# Antibody substitutions against a TACK group cupin protein

A strand phenylalanine, surrounded by hydrophobic heavy-chain side chains, marked the site where an antibody Fv met its target, a cupin domain-containing protein from the TACK group. All structures and binding effects were computed, not measured.

Target: MIKKITPKEYFTSERCYVAENYSTETVSIARATVKPGVTTKAHHLKNSVQEIYIITSGKGKVQIGNLEPTEVSPGDVVVIPANTSQKISNIGKSDLVFYCVCTPRFTEECYIDEEPEEP

Starting design: VH: QVQLQQSGPRLVRPSQTLSLTCAISGDSVSSSDGFWSWIRQSPSRGLEWLGRTIWLAGPLDDYAVSVKSRITVNPDTSRNQFTLQLNSVTPEDTALYYCARSYFTGYRKTLGFVYWGQGTLVTVSS VL: QSALTQPASVSGSPGQSITISCTGTSSNIGGYDSVSWYQQHPDKAPKVLLYEVSKRLSGVSSRFSGSKSGNTASLTISGLQAEDQADYHCSSAGDRNIPVFGGGTKLTVL

Predicted structure:
Amino acid sequence: MIKKITPKEYFTSERCYVAENYSTETVSIARATVKPGVTTKAHHLKNSVQEIYIITSGKGKVQIGNLEPTEVSPGDVVVIPANTSQKISNIGKSDLVFYCVCTPRFTEECYIDEEPEEP
Amino acid sequence: QVQLQQSGPRLVRPSQTLSLTCAISGDSVSSSDGFWSWIRQSPSRGLEWLGRTIWLAGPLDDYAVSVKSRITVNPDTSRNQFTLQLNSVTPEDTALYYCARSYFTGYRKTLGFVYWGQGTLVTVSS
Amino acid sequence: QSALTQPASVSGSPGQSITISCTGTSSNIGGYDSVSWYQQHPDKAPKVLLYEVSKRLSGVSSRFSGSKSGNTASLTISGLQAEDQADYHCSSAGDRNIPVFGGGTKLTVL
């Protein structure tokens, strides 16, 4: 089976665009797009969901748990265990694009927002 | 609670720019928990979404294809308001204009437009 | 030409149930679970009744219910009352959560 790039895209409360290419009970694969200067909301995934980012274009800076923020570029792989805080910033001038692989699959229920709304 | 108060001229000449303001109380235009939108209504077209903004360390905007070349939506965080500018208007732009607020109810879903301004009937005529 | 198709009008008598349809495509209603329904009385702004296909906003009567099948969403009003006489609008999210609206349905209560 070959899954072509889907035109179906969401702008999410995480502050990025997401297009889901593939989802089964055991794995989901989505493409994320973060516009220049945007930082995604800090969050973690519950229900034993771990997430992998595969950077395909642009330049980012990722923070995982209490680790120091680290720059990422195309070809880099970011492995984020379940229940681990995560956020990523687009520090370049073009779109930051990466694939998100979640095992087991991502569901809206597993997403836990760690940033309260600020005035 | 949340209230949206609209202001702006009610008569605009063809080829000019239509400008409306939506003043916000009980919420912040810089809140990122949803979108601030402009919607218009006419007998021939019903409700028509025109565009939206969300504040993310600066505005991020989306516009309807039908007006994309002529529209700007501008948030103003210092005055807690957002504006509509629609350039090069024609009589077809005559409509009742609303500002409206929607919220995320989850990661990728929204509540819809919960709060609406009072509406501004704008006539485009010479 | 609305992106979503609704009947122009429906009518019913007090106590009856009526259903208003809203038909789109796989690019909106069929592909997303973000259908909302609005009630609009004369000279007033629309008021959201339902969101996410079937969820009622707090304070909305349980007489209002929603569903969808394929590319068609439905609003059902049971126990019809005179105050239900209004225009009803559907909307759906599409790509990037951008909403599209139906043309509206005038409900007359006889």

Binder residues carry H: or L: for the heavy or light chain, and target residues have no prefix. Numbering is sequential along each chain. Each step was made on, and compared with, the reference, meaning the best design so far.

## Step 1: H:Y107K

H:Y107, in CDR-H3, lay against T12, E14, F106, E108 and Y111, hydrogen-bonded to E14 and paired its backbone with that of S13. With lysine there, the design ranked lower. No reliable pose emerged, but a flexible, charged chain may have replaced the broad ring poorly.

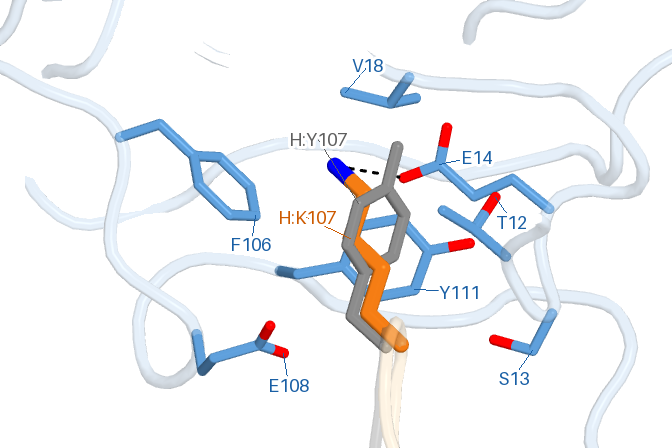
H:Y107K, with the old side chain gray, the new one orange, and target residues including T12, E14 and Y111 blue. In every panel, a dashed line is a polar contact in that particular model; the text follows the consensus of the predictions, so the two can differ.

## Step 2: H:Y107M

Methionine replaced the same tyrosine beside F106 and Y111. This was predicted to impair binding. Its placement was uncertain, though the outcome suggested that hydrophobicity alone was not enough here.

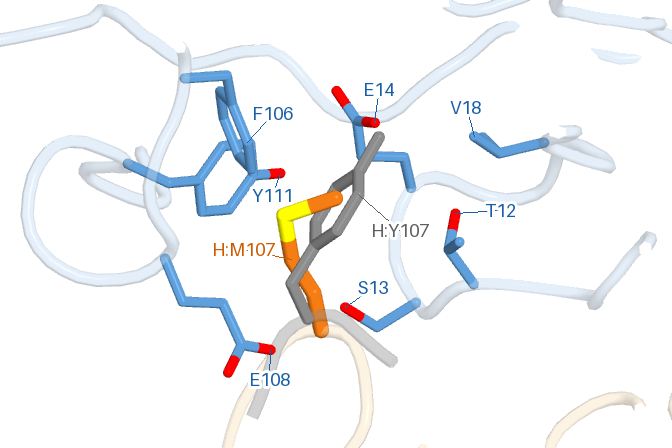
H:Y107M beside target residues E14, F106 and Y111.

## Step 3: H:D33Y + H:F104A

H:D33, in CDR-H1, sat against the similarly charged E117, while H:F104, in CDR-H3, covered F11, T12 and S13. The pair proved inferior by the score, leaving the starting design as the reference. No dependable structure resulted. Losing the phenylalanine's packing was a plausible cost, but neither substitution was tested alone.

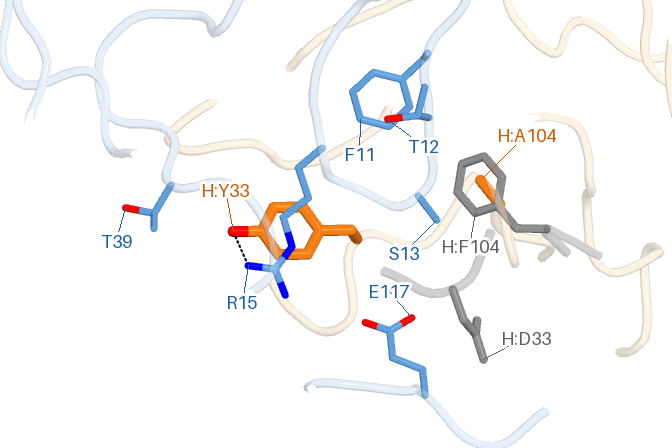
H:D33Y + H:F104A with target residues F11, T12, S13 and E117.

## Step 4: H:R108Y + H:V114P

In CDR-H3, H:R108 rested on Y10, and H:V114 had no consistent target contact. The modelled interface improved, and both substitutions entered the reference. H:Y108 kept Y10 and also reached T12 and F106, suggesting that a ring suited this partly aromatic surface. H:P114 made no lasting contact but might have stiffened the loop, so the credit could not be divided.

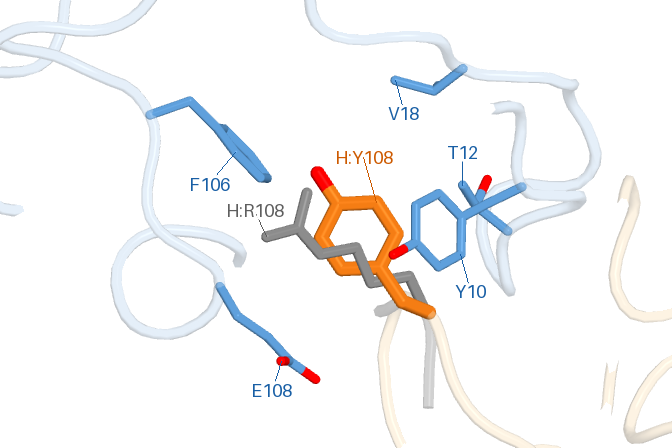
H:R108Y among target residues Y10, T12 and F106.

## Step 5: H:Y107N + L:D95N

H:Y107 now had a backbone hydrogen bond to E108 alongside its earlier contacts, and L:D95, in CDR-L3, hydrogen-bonded to the E9 backbone. The double asparagine variant ranked far lower. It could not be placed confidently. Loss of the ring probably contributed, while the light-chain effect remained unknown.

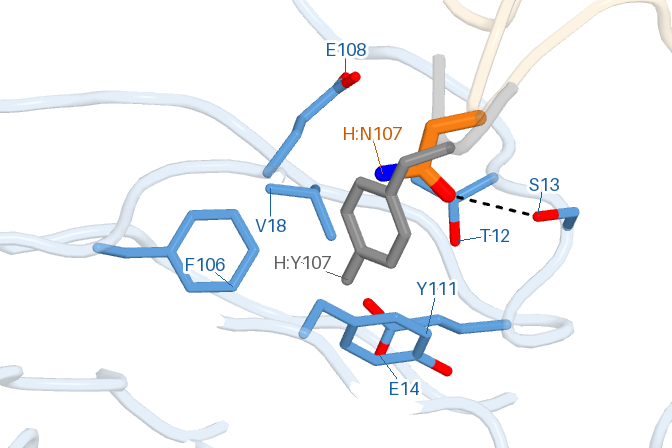
H:Y107N near target residues T12, E14 and E108.

## Step 6: H:L56W + H:Y107N

H:L56, in CDR-H2, touched R15 and V38, while H:Y107 lay against F106, Y111 and their neighbours. These substitutions were predicted to destabilize the complex greatly. There was no trustworthy pose to inspect. The asparagine shared with step 5 was a likely cause, although tryptophan's bulk could have added to it.

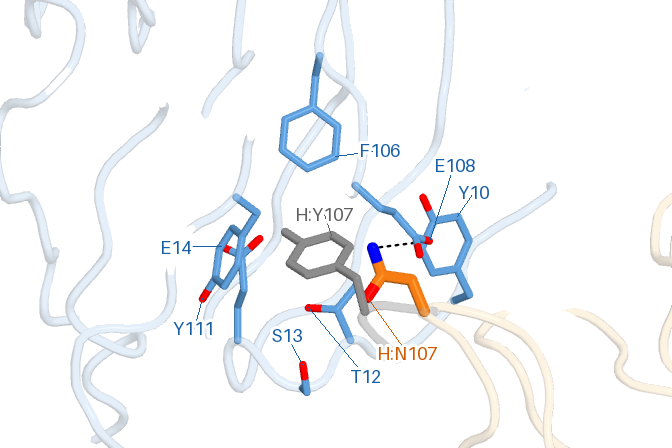
H:Y107N with target residues Y10, T12, F106 and Y111.

## Step 7: H:Y107F

Phenylalanine removed only the hydroxyl from the tyrosine that hydrogen-bonded to E14. The design ranked lower. The ring kept its packing and added V18, but the E14 bond vanished. Elsewhere, some packing was gained and the L:G31 backbone lost its bond to K8. The hydroxyl, a good donor for a carboxylate, therefore seemed to matter.

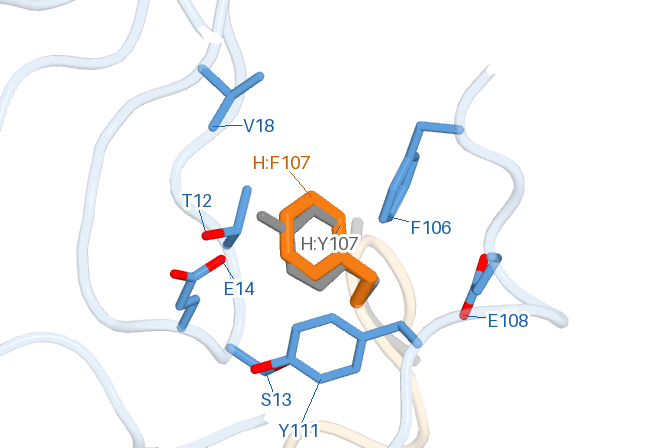
H:Y107F beside target residues E14, V18 and Y111.

## Step 8: H:S32I + H:Y107F

H:S32, in CDR-H1, hydrogen-bonded to R15, as H:Y107 did to E14. The modelled interface deteriorated sharply. The new contacts could not be established, but neither replacement side chain could form hydrogen bonds. The drop exceeded that for H:Y107F alone, suggesting an added cost from isoleucine.

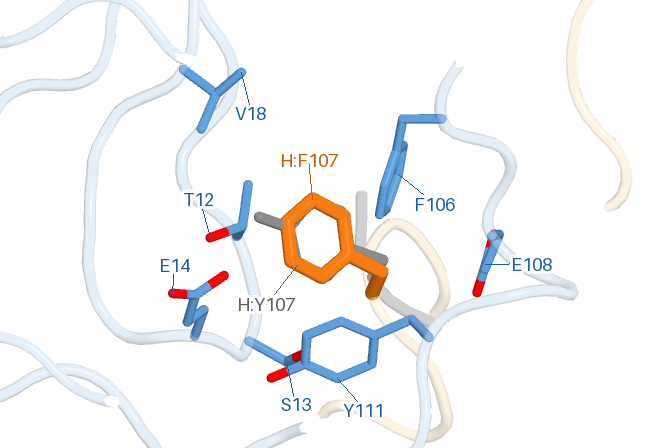
H:Y107F near target residues S13, E14 and F106.

## Step 9: H:S31K

H:S31, in CDR-H1, had no persistent contact with the target. Lysine there was predicted to improve binding and was carried forward. It only grazed E117, E118 and P119, while L:R96 gained packing against E9. Attraction to the acidic C-terminal tail was a plausible explanation, although no salt bridge appeared there.

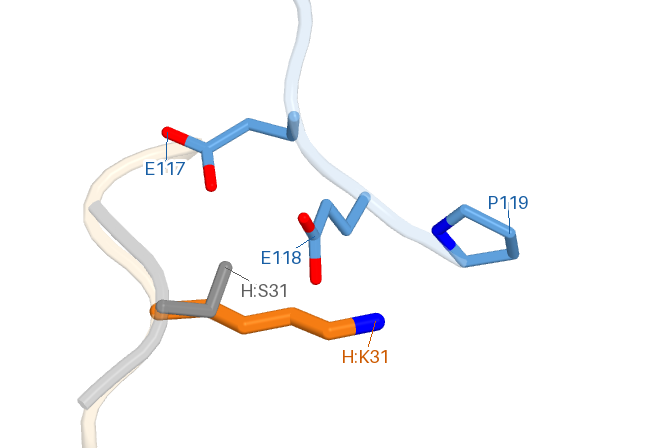
H:S31K with target residues E117, E118 and P119.

## Step 10: H:Y107F + L:N97G

H:Y107 bonded to E14, while L:N97, in CDR-L3, leaned on Y10 and hydrogen-bonded to the F11 backbone. The combination was inferior by the score. Those interactions disappeared, and glycine made a backbone bond with E9 instead. L:D95 also lost its bond to E9. Because H:Y107F was unfavorable alone, glycine's own effect remained unclear.

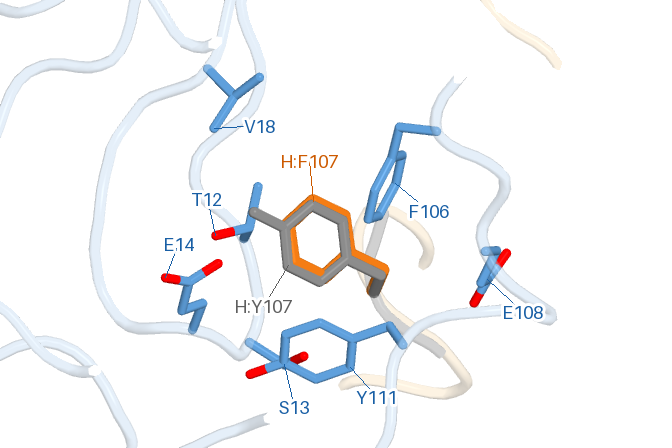
H:Y107F among target residues E14, V18 and E108.

## Step 11: H:S32E + H:Y107F

In this reference, H:S32 hydrogen-bonded to both R15 and E117, and H:Y107 still bonded to E14. The variant ranked lower. H:E32 formed a salt bridge with R15 but lay close to the acidic E118. The E14 bond was again absent, and H:Y108 lost contact with F106. These costs apparently outweighed any benefit from the bridge.

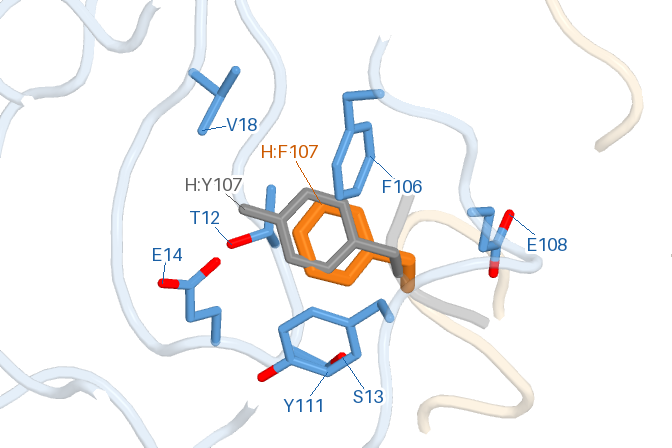
H:Y107F beside target residues E14, F106 and E108.

## Step 12: H:S32L + H:Y107V

Aliphatic residues replaced the serine bonded to R15 and E117 and the tyrosine bonded to E14. The pair was predicted to destabilize the complex. H:L32 rested against R15 without hydrogen bonding. H:V107 kept the backbone bonds but packed against only T12 and Y111, probably being too short to span the patch.

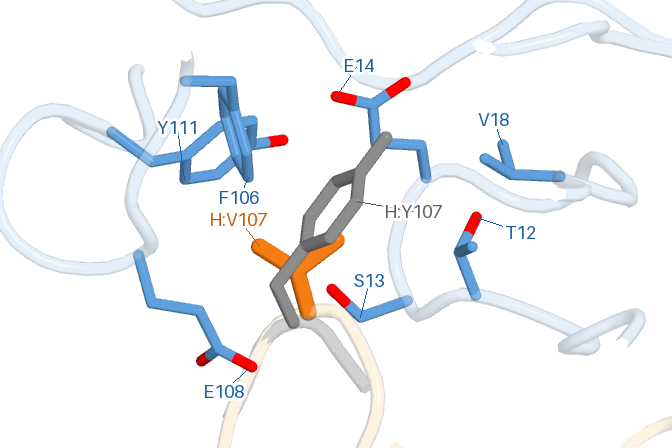
H:Y107V with target residues T12, S13 and Y111.

## Step 13: H:D33N + L:G94A

H:D33 lay against E117, and L:G94, in CDR-L3, just brushed E9. The design ranked higher and became the reference. H:N33 and L:A94 made only marginal contact with those same residues, and H:Y108 lost a backbone bond to E108. The contacts did not explain the gain. Less repulsion from the acidic tail or a stiffer light-chain loop might have contributed.

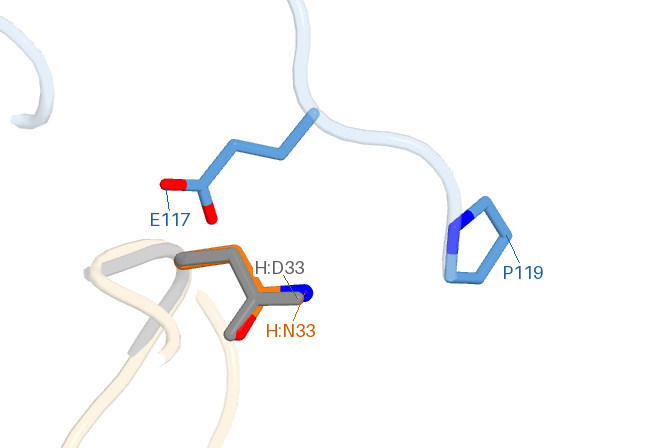
H:D33N near target residues E117 and P119.

## Step 14: H:Y107E

Glutamate replaced the tyrosine whose packing partners included E14, F106, E108 and Y111. This was predicted to impair binding severely. H:E107 retained backbone bonding to S13 but packed against T12 alone, with its charge near E14 and E108. Neighbouring H:Y108 also lost T12 and F106. Repulsion probably compounded the loss of aromatic packing.

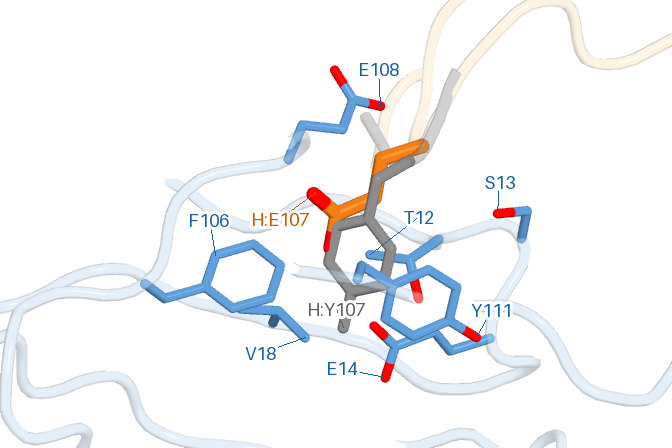
H:Y107E among target residues T12, E14 and E108.

## Step 15: H:L60F

H:L60, in CDR-H2, nestled against F11, Y17 and K35. With phenylalanine, the design ranked far lower and was set aside. The ring kept those partners and added V38, and CDR-H3 gained backbone bonds to S13. However, H:L56 lost V38, H:S32 lost its R15 bond, and H:Y108 lost T12. The larger side chain may have shifted the fit, though the contacts did not clearly explain so large a drop.

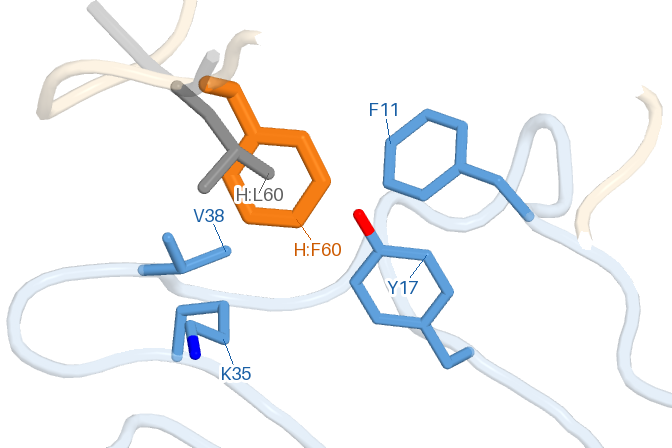
H:L60F with target residues F11, Y17, K35 and V38.

## The final design

The best design came from step 13 and ranked far higher than the start. It carried H:S31K + H:D33N + H:R108Y + H:V114P + L:G94A, and its interface was predicted with confidence.

Final design: VH: QVQLQQSGPRLVRPSQTLSLTCAISGDSVSKSNGFWSWIRQSPSRGLEWLGRTIWLAGPLDDYAVSVKSRITVNPDTSRNQFTLQLNSVTPEDTALYYCARSYFTGYYKTLGFPYWGQGTLVTVSS VL: QSALTQPASVSGSPGQSITISCTGTSSNIGGYDSVSWYQQHPDKAPKVLLYEVSKRLSGVSSRFSGSKSGNTASLTISGLQAEDQADYHCSSAADRNIPVFGGGTKLTVL

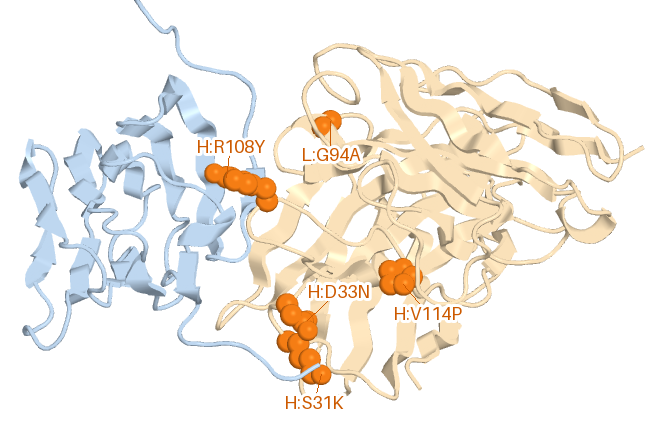
The final complex, with the target pale blue, the binder pale orange and side chains that differ from the start as orange spheres.

## What the predictions favored

The clearest preference was for tyrosine at H:107, with its ring against T12, F106 and Y111 and a hydrogen bond to E14. Every design that replaced it ranked lower, even with phenylalanine. A second tyrosine at H:108, introduced together with H:P114, extended the aromatic packing from Y10 to F106.

H:F35, H:I54, H:L60 and H:F104 formed the hydrophobic surround of F11, with leucine strongly favored over phenylalanine at H:60. The light chain held the K8 to F11 stretch through backbone hydrogen bonds, packing by L:Y32 and a salt bridge from L:R96 to E9, although those two residues were never varied.

Near the acidic tail, the predictions favored lysine at H:31 and, alongside L:G94A, neutral asparagine at H:33. A small hydrogen-bonding serine appeared to suit H:32, though its replacements were tested only in pairs. Overall, the predictions argued against removing the H:107 ring or hydroxyl, adding aromatic bulk at H:60, and placing negative charge near E14, E108 or, less certainly, the tail.